An arginine, long and positively charged, sits on a helix of the GTPase HflX from Stieleria varia, at a site that also includes a histidine, a glutamate and several hydrophobic residues. The sequence used here may be only one domain of this target, and the binder is a 77-residue minibinder.

Target: MKVSESDVAGTRCIIAGLVSAKDKDAPQHIDEVEAMLTRLGATVVGRVVQRRGVSSAKKPGGVTKMNAPLRAATIIGAGKVDELAAMASDRQADTVIFVNPLKTSQESRLKEITGCRVLSLG

Starting binder: QAAAGEAFTKEEREKLPDQAEELIDAGASEDNWWRLYVLENLLMLATDESNNDPAVQRLLRRLQALVEKEKEKRKAQ

All structures and binding outcomes here come from computation, not from experiment. Each variant is compared with the parent sequence, the best design up to that point. Replacements are always in the binder.

## Variant 1: positions 31 and 40

Aspartate 31 goes to serine in a loop, and glutamate 40 to glutamine in helix 2. The starting binder has no reliable placement on the target, so neither has known partners. Predicted affinity decreases. The placement stays uncertain, leaving no contacts to explain why.

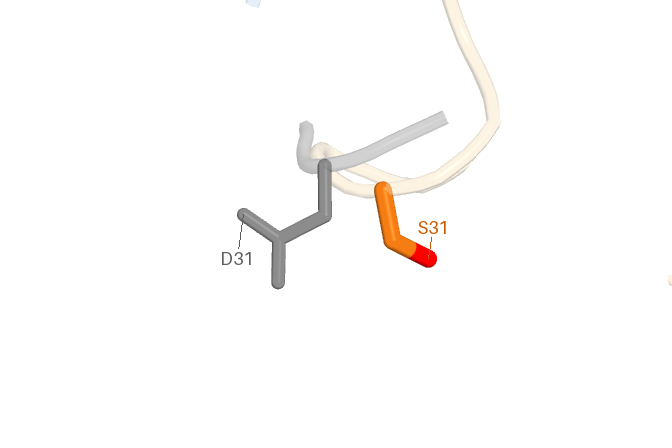
Aspartate 31 to serine, with no target residue close enough to draw; close-ups show old side chains gray, new ones orange and target residues blue. Only one of the repeated predictions is pictured each time, with dashes for its possible hydrogen bonds; the description keeps to bonds found in a majority of the models.

## Variant 2: position 2

Alanine 2 to serine adds a hydroxyl to the N-terminal loop, where no contacts can be assigned. Predicted binding is about the same, and the binder still lacks a convincing pose.

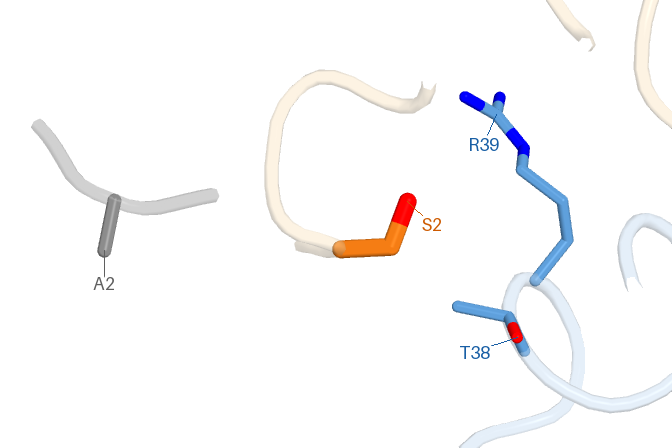
Alanine 2 to serine, with target Thr38 and Arg39.

## Variant 3: positions 13 and 46

Arginine 13 to methionine in helix 1 accompanies alanine 46 to serine in helix 2, again without known partners. The pair is expected to make little difference. The docking remains unresolved.

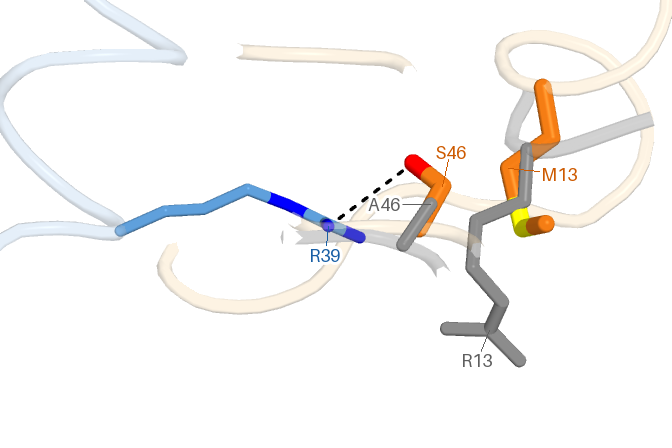
Arginine 13 to methionine and alanine 46 to serine, with target Arg39.

## Variant 4: positions 13 and 19

Arginine 13 to glutamine and glutamine 19 to asparagine both shorten helix 1 side chains whose contacts are unknown. This is a poorer predicted binder. Without a trustworthy pose the cause is unclear, and the starting sequence remains the parent.

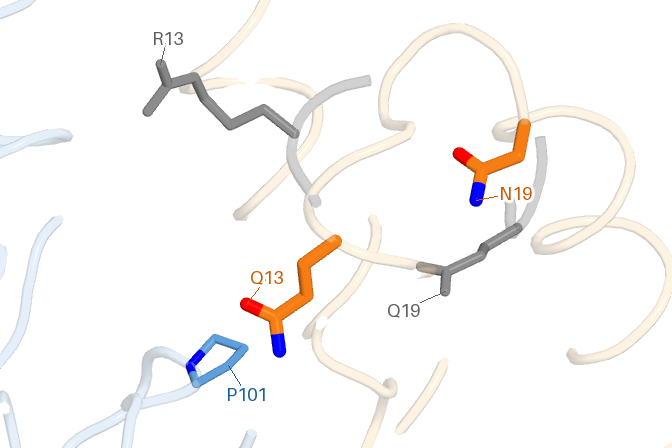
Glutamine 19 to asparagine and arginine 13 to glutamine, with target Pro101.

## Variant 5: positions 34 and 38

Tryptophan 34 to tyrosine and valine 38 to alanine trim side chains one turn apart on helix 2, neither with assignable contacts. The pair is predicted to improve binding, and this becomes the parent sequence.

A confident pose appears. Tyr34 lies against target His29, Ile30, Val33, Val99 and Leu121, a largely hydrophobic patch suited to an aromatic ring. Ala38 meets target Glu32, Val33 and Met36. Smaller side chains may let the two helices approach closely, though this variant cannot divide the credit.

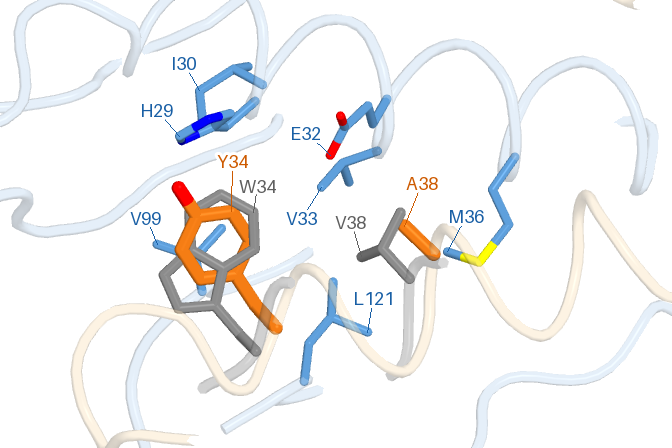
Tryptophan 34 to tyrosine and valine 38 to alanine, with target His29, Val33, Met36, Leu121 and neighbors.

## Variant 6: position 37

Tyrosine 37 to valine replaces a helix 2 ring that rests on target Met1, Lys2 and Leu121. Predicted affinity increases, and Val37 is carried forward. Only the Leu121 contact remains. Perhaps the ring crowds the target's N-terminus, so that touching less gives a better fit.

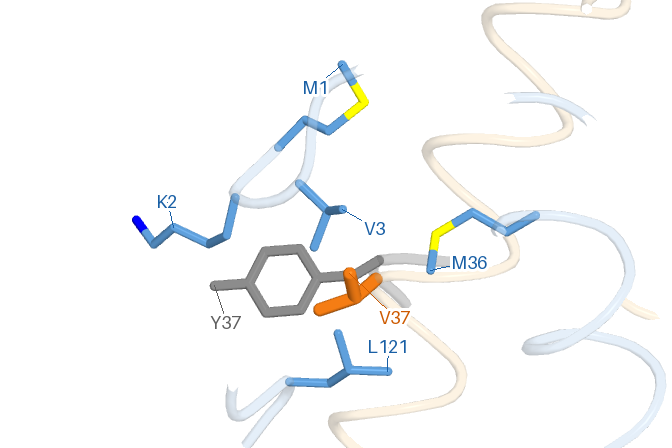
Tyrosine 37 to valine, with target Met1, Lys2, Val3, Met36 and Leu121.

## Variant 7: position 4

Alanine 4 to tyrosine enlarges a loop residue that only grazes target Arg39. Predicted binding is essentially unchanged, so Ala4 stays. The ring finds no lasting partner, suggesting that this position lies outside the useful interface.

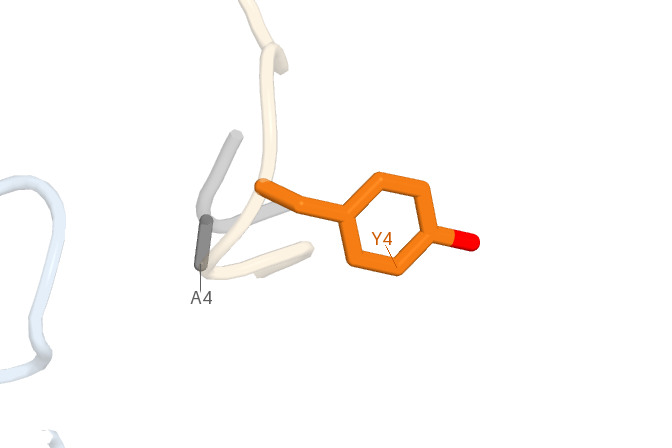
Alanine 4 to tyrosine, with no target residue close enough to draw.

## Variant 8: position 34

Tyrosine 34 to tryptophan restores the larger ring at the patch of target His29, Ile30, Val33, Val99 and Leu121. The replacement is expected to hurt, and is dropped. Tryptophan reaches the same residues, but the backbone hydrogen bond from binder Ala7 to target Arg39 disappears. The extra bulk may shift how the binder sits.

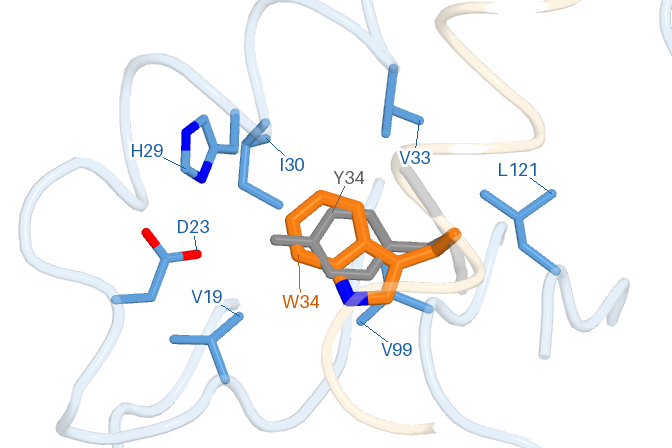
Tyrosine 34 to tryptophan, with target His29, Ile30, Val33, Val99, Leu121 and neighbors.

## Variant 9: positions 12 and 45

Glutamate 12 to asparagine changes a residue that forms a salt bridge with target Arg39, and leucine 45 to tyrosine changes one packed against that arginine. Predicted affinity holds roughly level, and the parent sequence is retained.

Asn12 has no stable contact and the hydrogen bond from binder Ala7 is lost, while Tyr45 covers target Arg39 and Leu40. Added packing may offset the polar losses, or those bonds may contribute little.

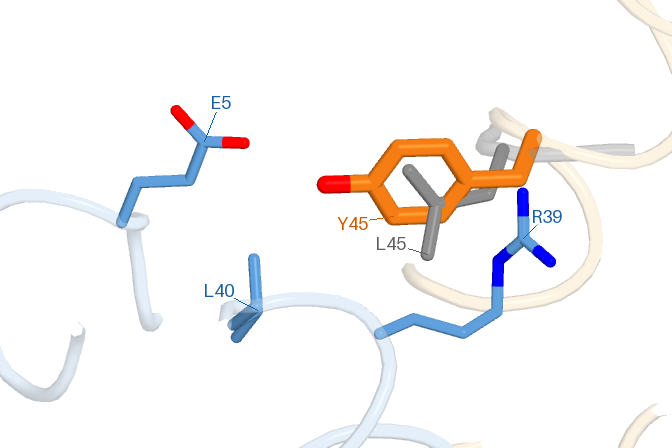
Leucine 45 to tyrosine, with target Glu5, Arg39 and Leu40.

## Variant 10: position 38

Alanine 38 to valine adds branching where the binder meets target Glu32, Val33 and Met36. Predicted affinity decreases sharply, so Ala38 stays.

Valine keeps those neighbors, but binder Ala7 loses its bond to target Arg39 and binder Gln19 leaves target Glu32. An unfavorable approach of binder Glu22 to target Asp25 also goes, without rescuing the result. Valine probably wedges the helices apart where there is room for little more than a methyl group.

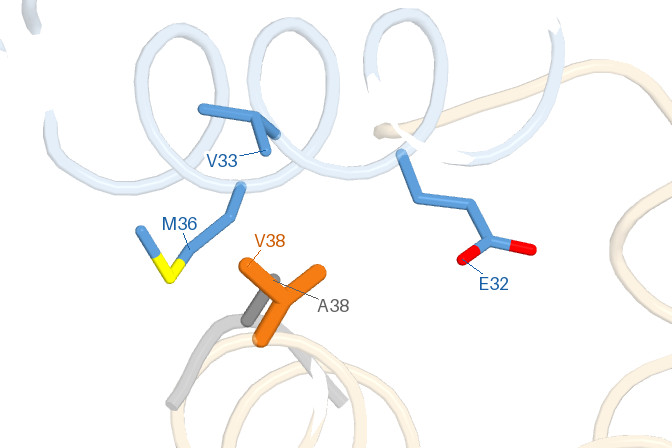
Alanine 38 to valine, with target Glu32, Val33 and Met36.

## Variant 11: position 34

Tyrosine 34 to phenylalanine removes the hydroxyl from the ring lying on target His29, Ile30, Val33, Val99 and Leu121. Predicted binding hardly moves, and Tyr34 is kept. Phenylalanine makes the same contacts. Taken with the tryptophan result, this suggests that ring size matters and the hydroxyl does not.

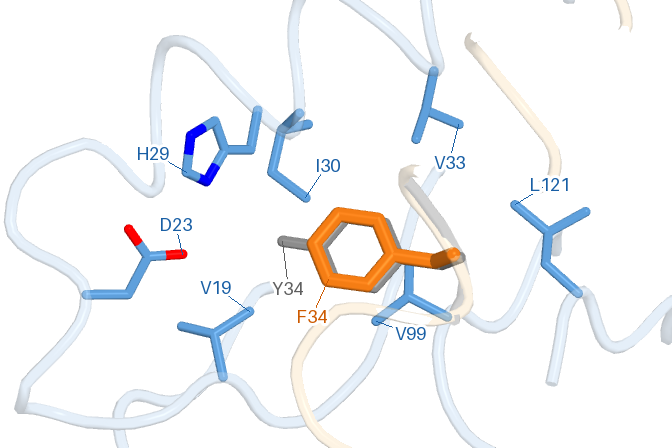
Tyrosine 34 to phenylalanine, with target His29, Ile30, Val33, Val99, Leu121 and neighbors.

## Variant 12: position 1

Glutamine 1 to serine shortens a terminal residue that just brushes target Glu5. The result is a better predicted binder and the new parent sequence. Ser1 has no persistent contact, but binder Met44 now packs against target Lys2. Any benefit seems indirect, perhaps a small resettling of the interface.

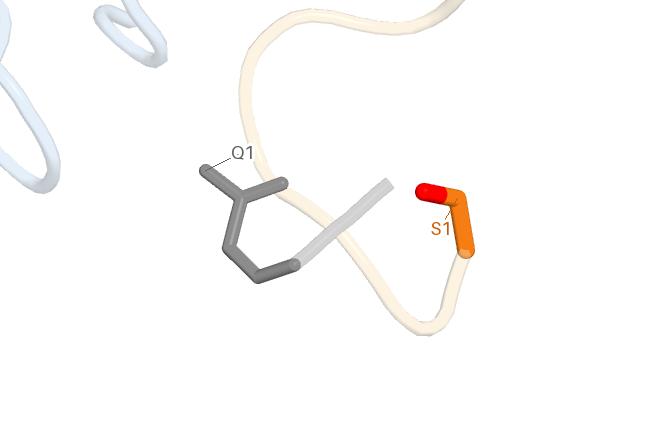
Glutamine 1 to serine, with no target residue close enough to draw.

## Variant 13: positions 8 and 14

Phenylalanine 8 to leucine alters a loop residue resting on target Arg39, while glutamate 14 to glutamine neutralizes a helix 1 residue with no regular target partner. Together they are expected to help, and both enter the parent sequence.

Leu8 still lies on Arg39, and Gln14 remains unengaged. Leucine may suit the arginine's aliphatic stem, or the lost charge may matter, but the contacts do not decide between them.

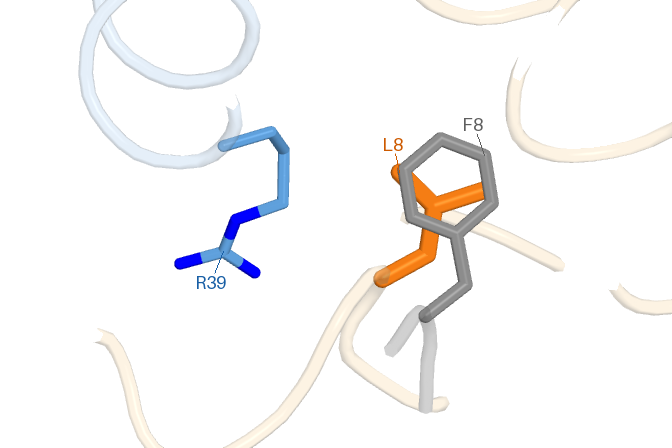
Phenylalanine 8 to leucine, with target Arg39.

## Variant 14: position 35

Arginine 35 to proline replaces a helix 2 residue that packs and hydrogen-bonds with target His29 and forms a salt bridge with target Glu32. It is predicted to impair binding severely, and is discarded. No reliable pose survives. Proline cannot supply those polar interactions and, lacking a backbone NH, may also distort the helix.

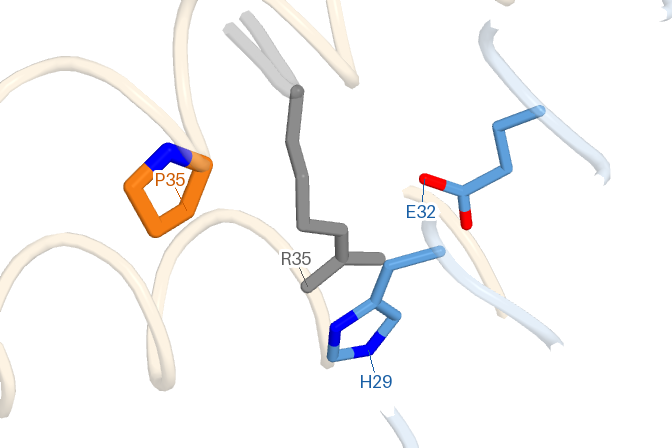
Arginine 35 to proline, overlaid on the parent's pose, with target His29 and Glu32.

## Variant 15: positions 7 and 41

Alanine 7 to glutamate changes the residue whose backbone bonds to target Arg39, and asparagine 41 to isoleucine changes one touching target Met36. Predicted affinity falls steeply, and neither is kept. The pose becomes uncertain. Branched isoleucine could crowd Met36, or glutamate could unsettle the loop, but neither is tested alone.

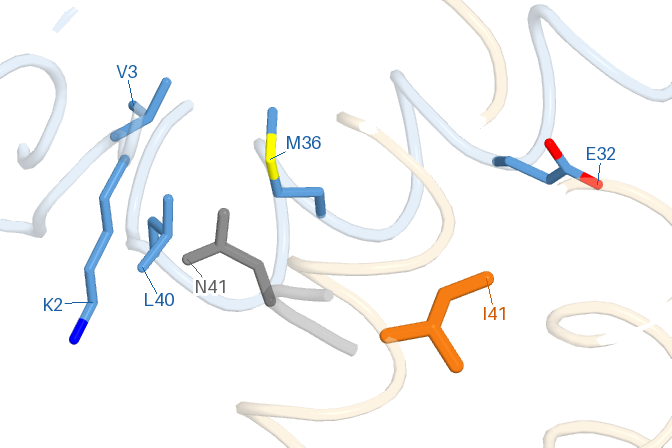
Asparagine 41 to isoleucine, overlaid on the parent's pose, with target Met36, Leu40 and neighbors.

## Variant 16: position 42

Leucine 42 to phenylalanine puts a ring where helix 2 presses on target Ala35 and Met36. This is a much poorer predicted binder, so Leu42 stays.

Phe42 keeps both partners, and binder Trp33 gains a hydrogen bond to the backbone of target Gly122. However, binder Gln19 and Leu39 lose target Glu32, and binder Ala38 loses target Val33. The ring probably tilts the binder away from the target helix.

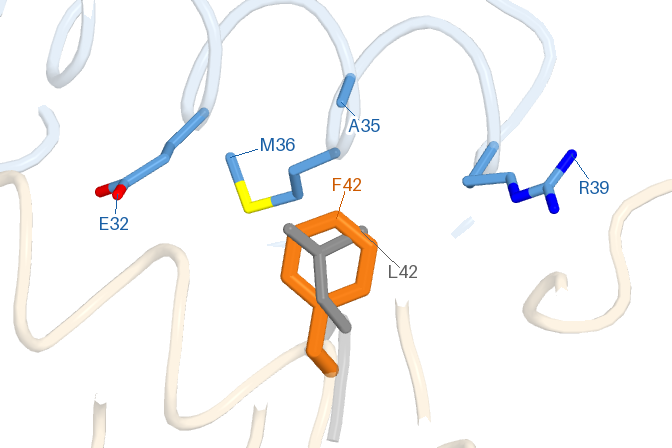
Leucine 42 to phenylalanine, with target Glu32, Ala35, Met36 and Arg39.

## Variant 17: positions 8 and 71

Leucine 8 to phenylalanine restores the ring beside target Arg39, and lysine 71 to phenylalanine changes a helix 3 residue with no lasting target contact. The pair is expected to hurt greatly, and is set aside.

Phe8 packs on Arg39 as leucine does, and Phe71 finds no partner, so contacts do not explain the drop. Since earlier parents dock with Phe8, the hydrophobic swap at 71 is a suspect, though an unproven one.

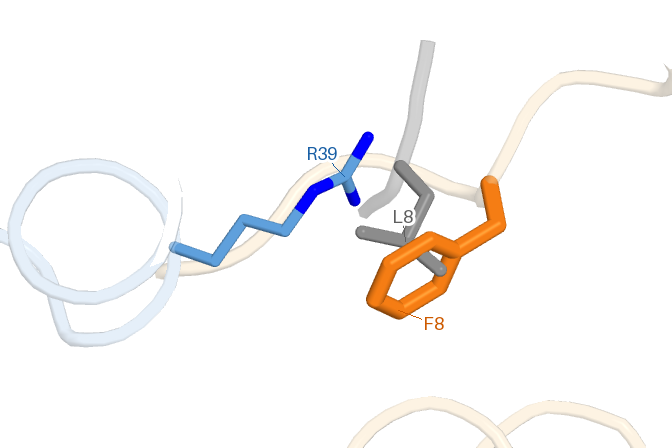
Leucine 8 to phenylalanine, with target Arg39.

## Variant 18: positions 6 and 42

Glutamate 6 to leucine changes a loop residue in marginal contact with target Arg39, and leucine 42 to asparagine changes the partner of target Ala35 and Met36. Predicted affinity decreases greatly, and the parent sequence stands.

Leu6 packs on Arg39, Asn42 hydrogen-bonds to it, and binder Val37 reaches target Met36. Yet the packing at position 42 is gone, binder Gln19 and Arg35 lose their links to target Glu32, and binder Ala38 leaves target Val33. A polar group probably substitutes poorly for leucine here, although Leu6 may share the blame.

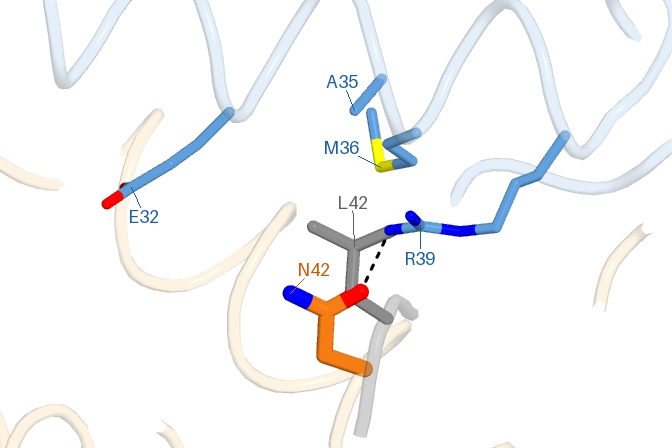
Leucine 42 to asparagine, with target Glu32, Ala35, Met36 and Arg39.

## Variant 19: positions 12 and 35

Glutamate 12 to glutamine neutralizes the residue that touches target Ala35 and pairs with target Arg39. Arginine 35 to leucine replaces the partner of target His29 and Glu32. The combination is predicted to impair binding heavily, and is not kept.

The binder no longer docks with confidence. Losing Arg35 is the likelier cause, since proline there also abolishes the pose while variant 9 tolerates a neutral residue at 12, but the effects are not separated.

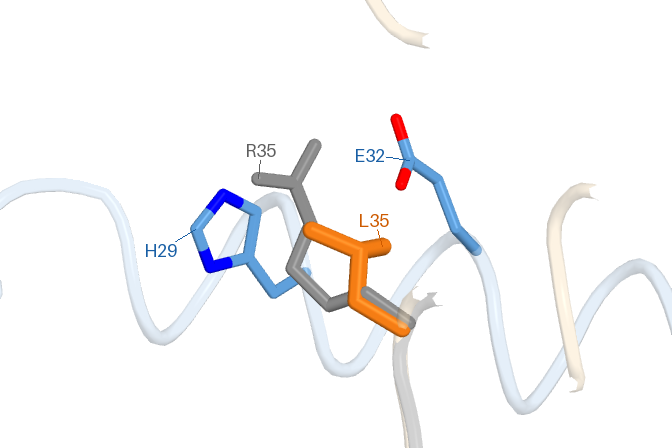
Arginine 35 to leucine, overlaid on the parent's pose, with target His29 and Glu32.

## What the predictions favor

The best design is variant 13, a far better predicted binder than the start. It carries Ser1, Leu8, Gln14, Tyr34, Val37 and Ala38.

Final binder: SAAAGEALTKEERQKLPDQAEELIDAGASEDNWYRLVALENLLMLATDESNNDPAVQRLLRRLQALVEKEKEKRKAQ

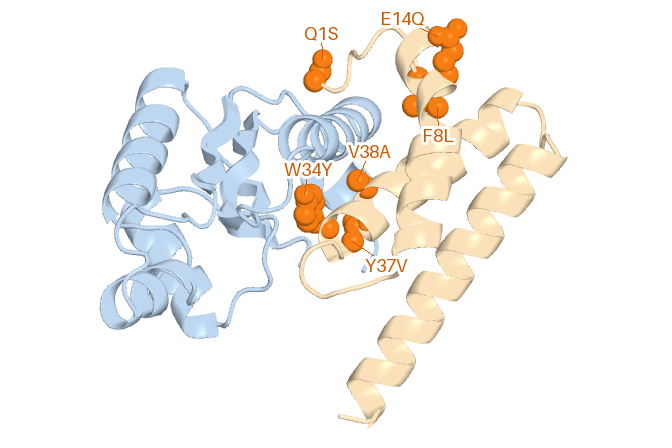
The final complex, with the target pale blue, the binder pale orange and side chains that differ from the start as orange spheres.

The predictions favor a binder whose helix 2 fits closely against the target helix running from His29 to Leu40. Binder position 34 suits tyrosine or phenylalanine, facing the patch around target Val33, Val99 and Leu121. Position 35 favors arginine, reaching target His29 and Glu32. Position 38 favors a side chain as small as alanine, and position 42 leucine, against target Ala35 and Met36. At 37, valine is preferred to tyrosine.

Around this core, binder Asn41 touches target Met36, while the Ala7 backbone, Leu8, Glu12 and Leu45 surround target Arg39, an arrangement that appears to allow some variation.

The main thing to avoid is extra bulk on the helix 2 face: tryptophan at 34, tyrosine at 37, valine at 38 and phenylalanine at 42 all give lower predicted affinity while still touching the target. Proline at 35 is also disfavored. So, less certainly, are leucine at 35, isoleucine at 41 and asparagine at 42, each seen only alongside another replacement.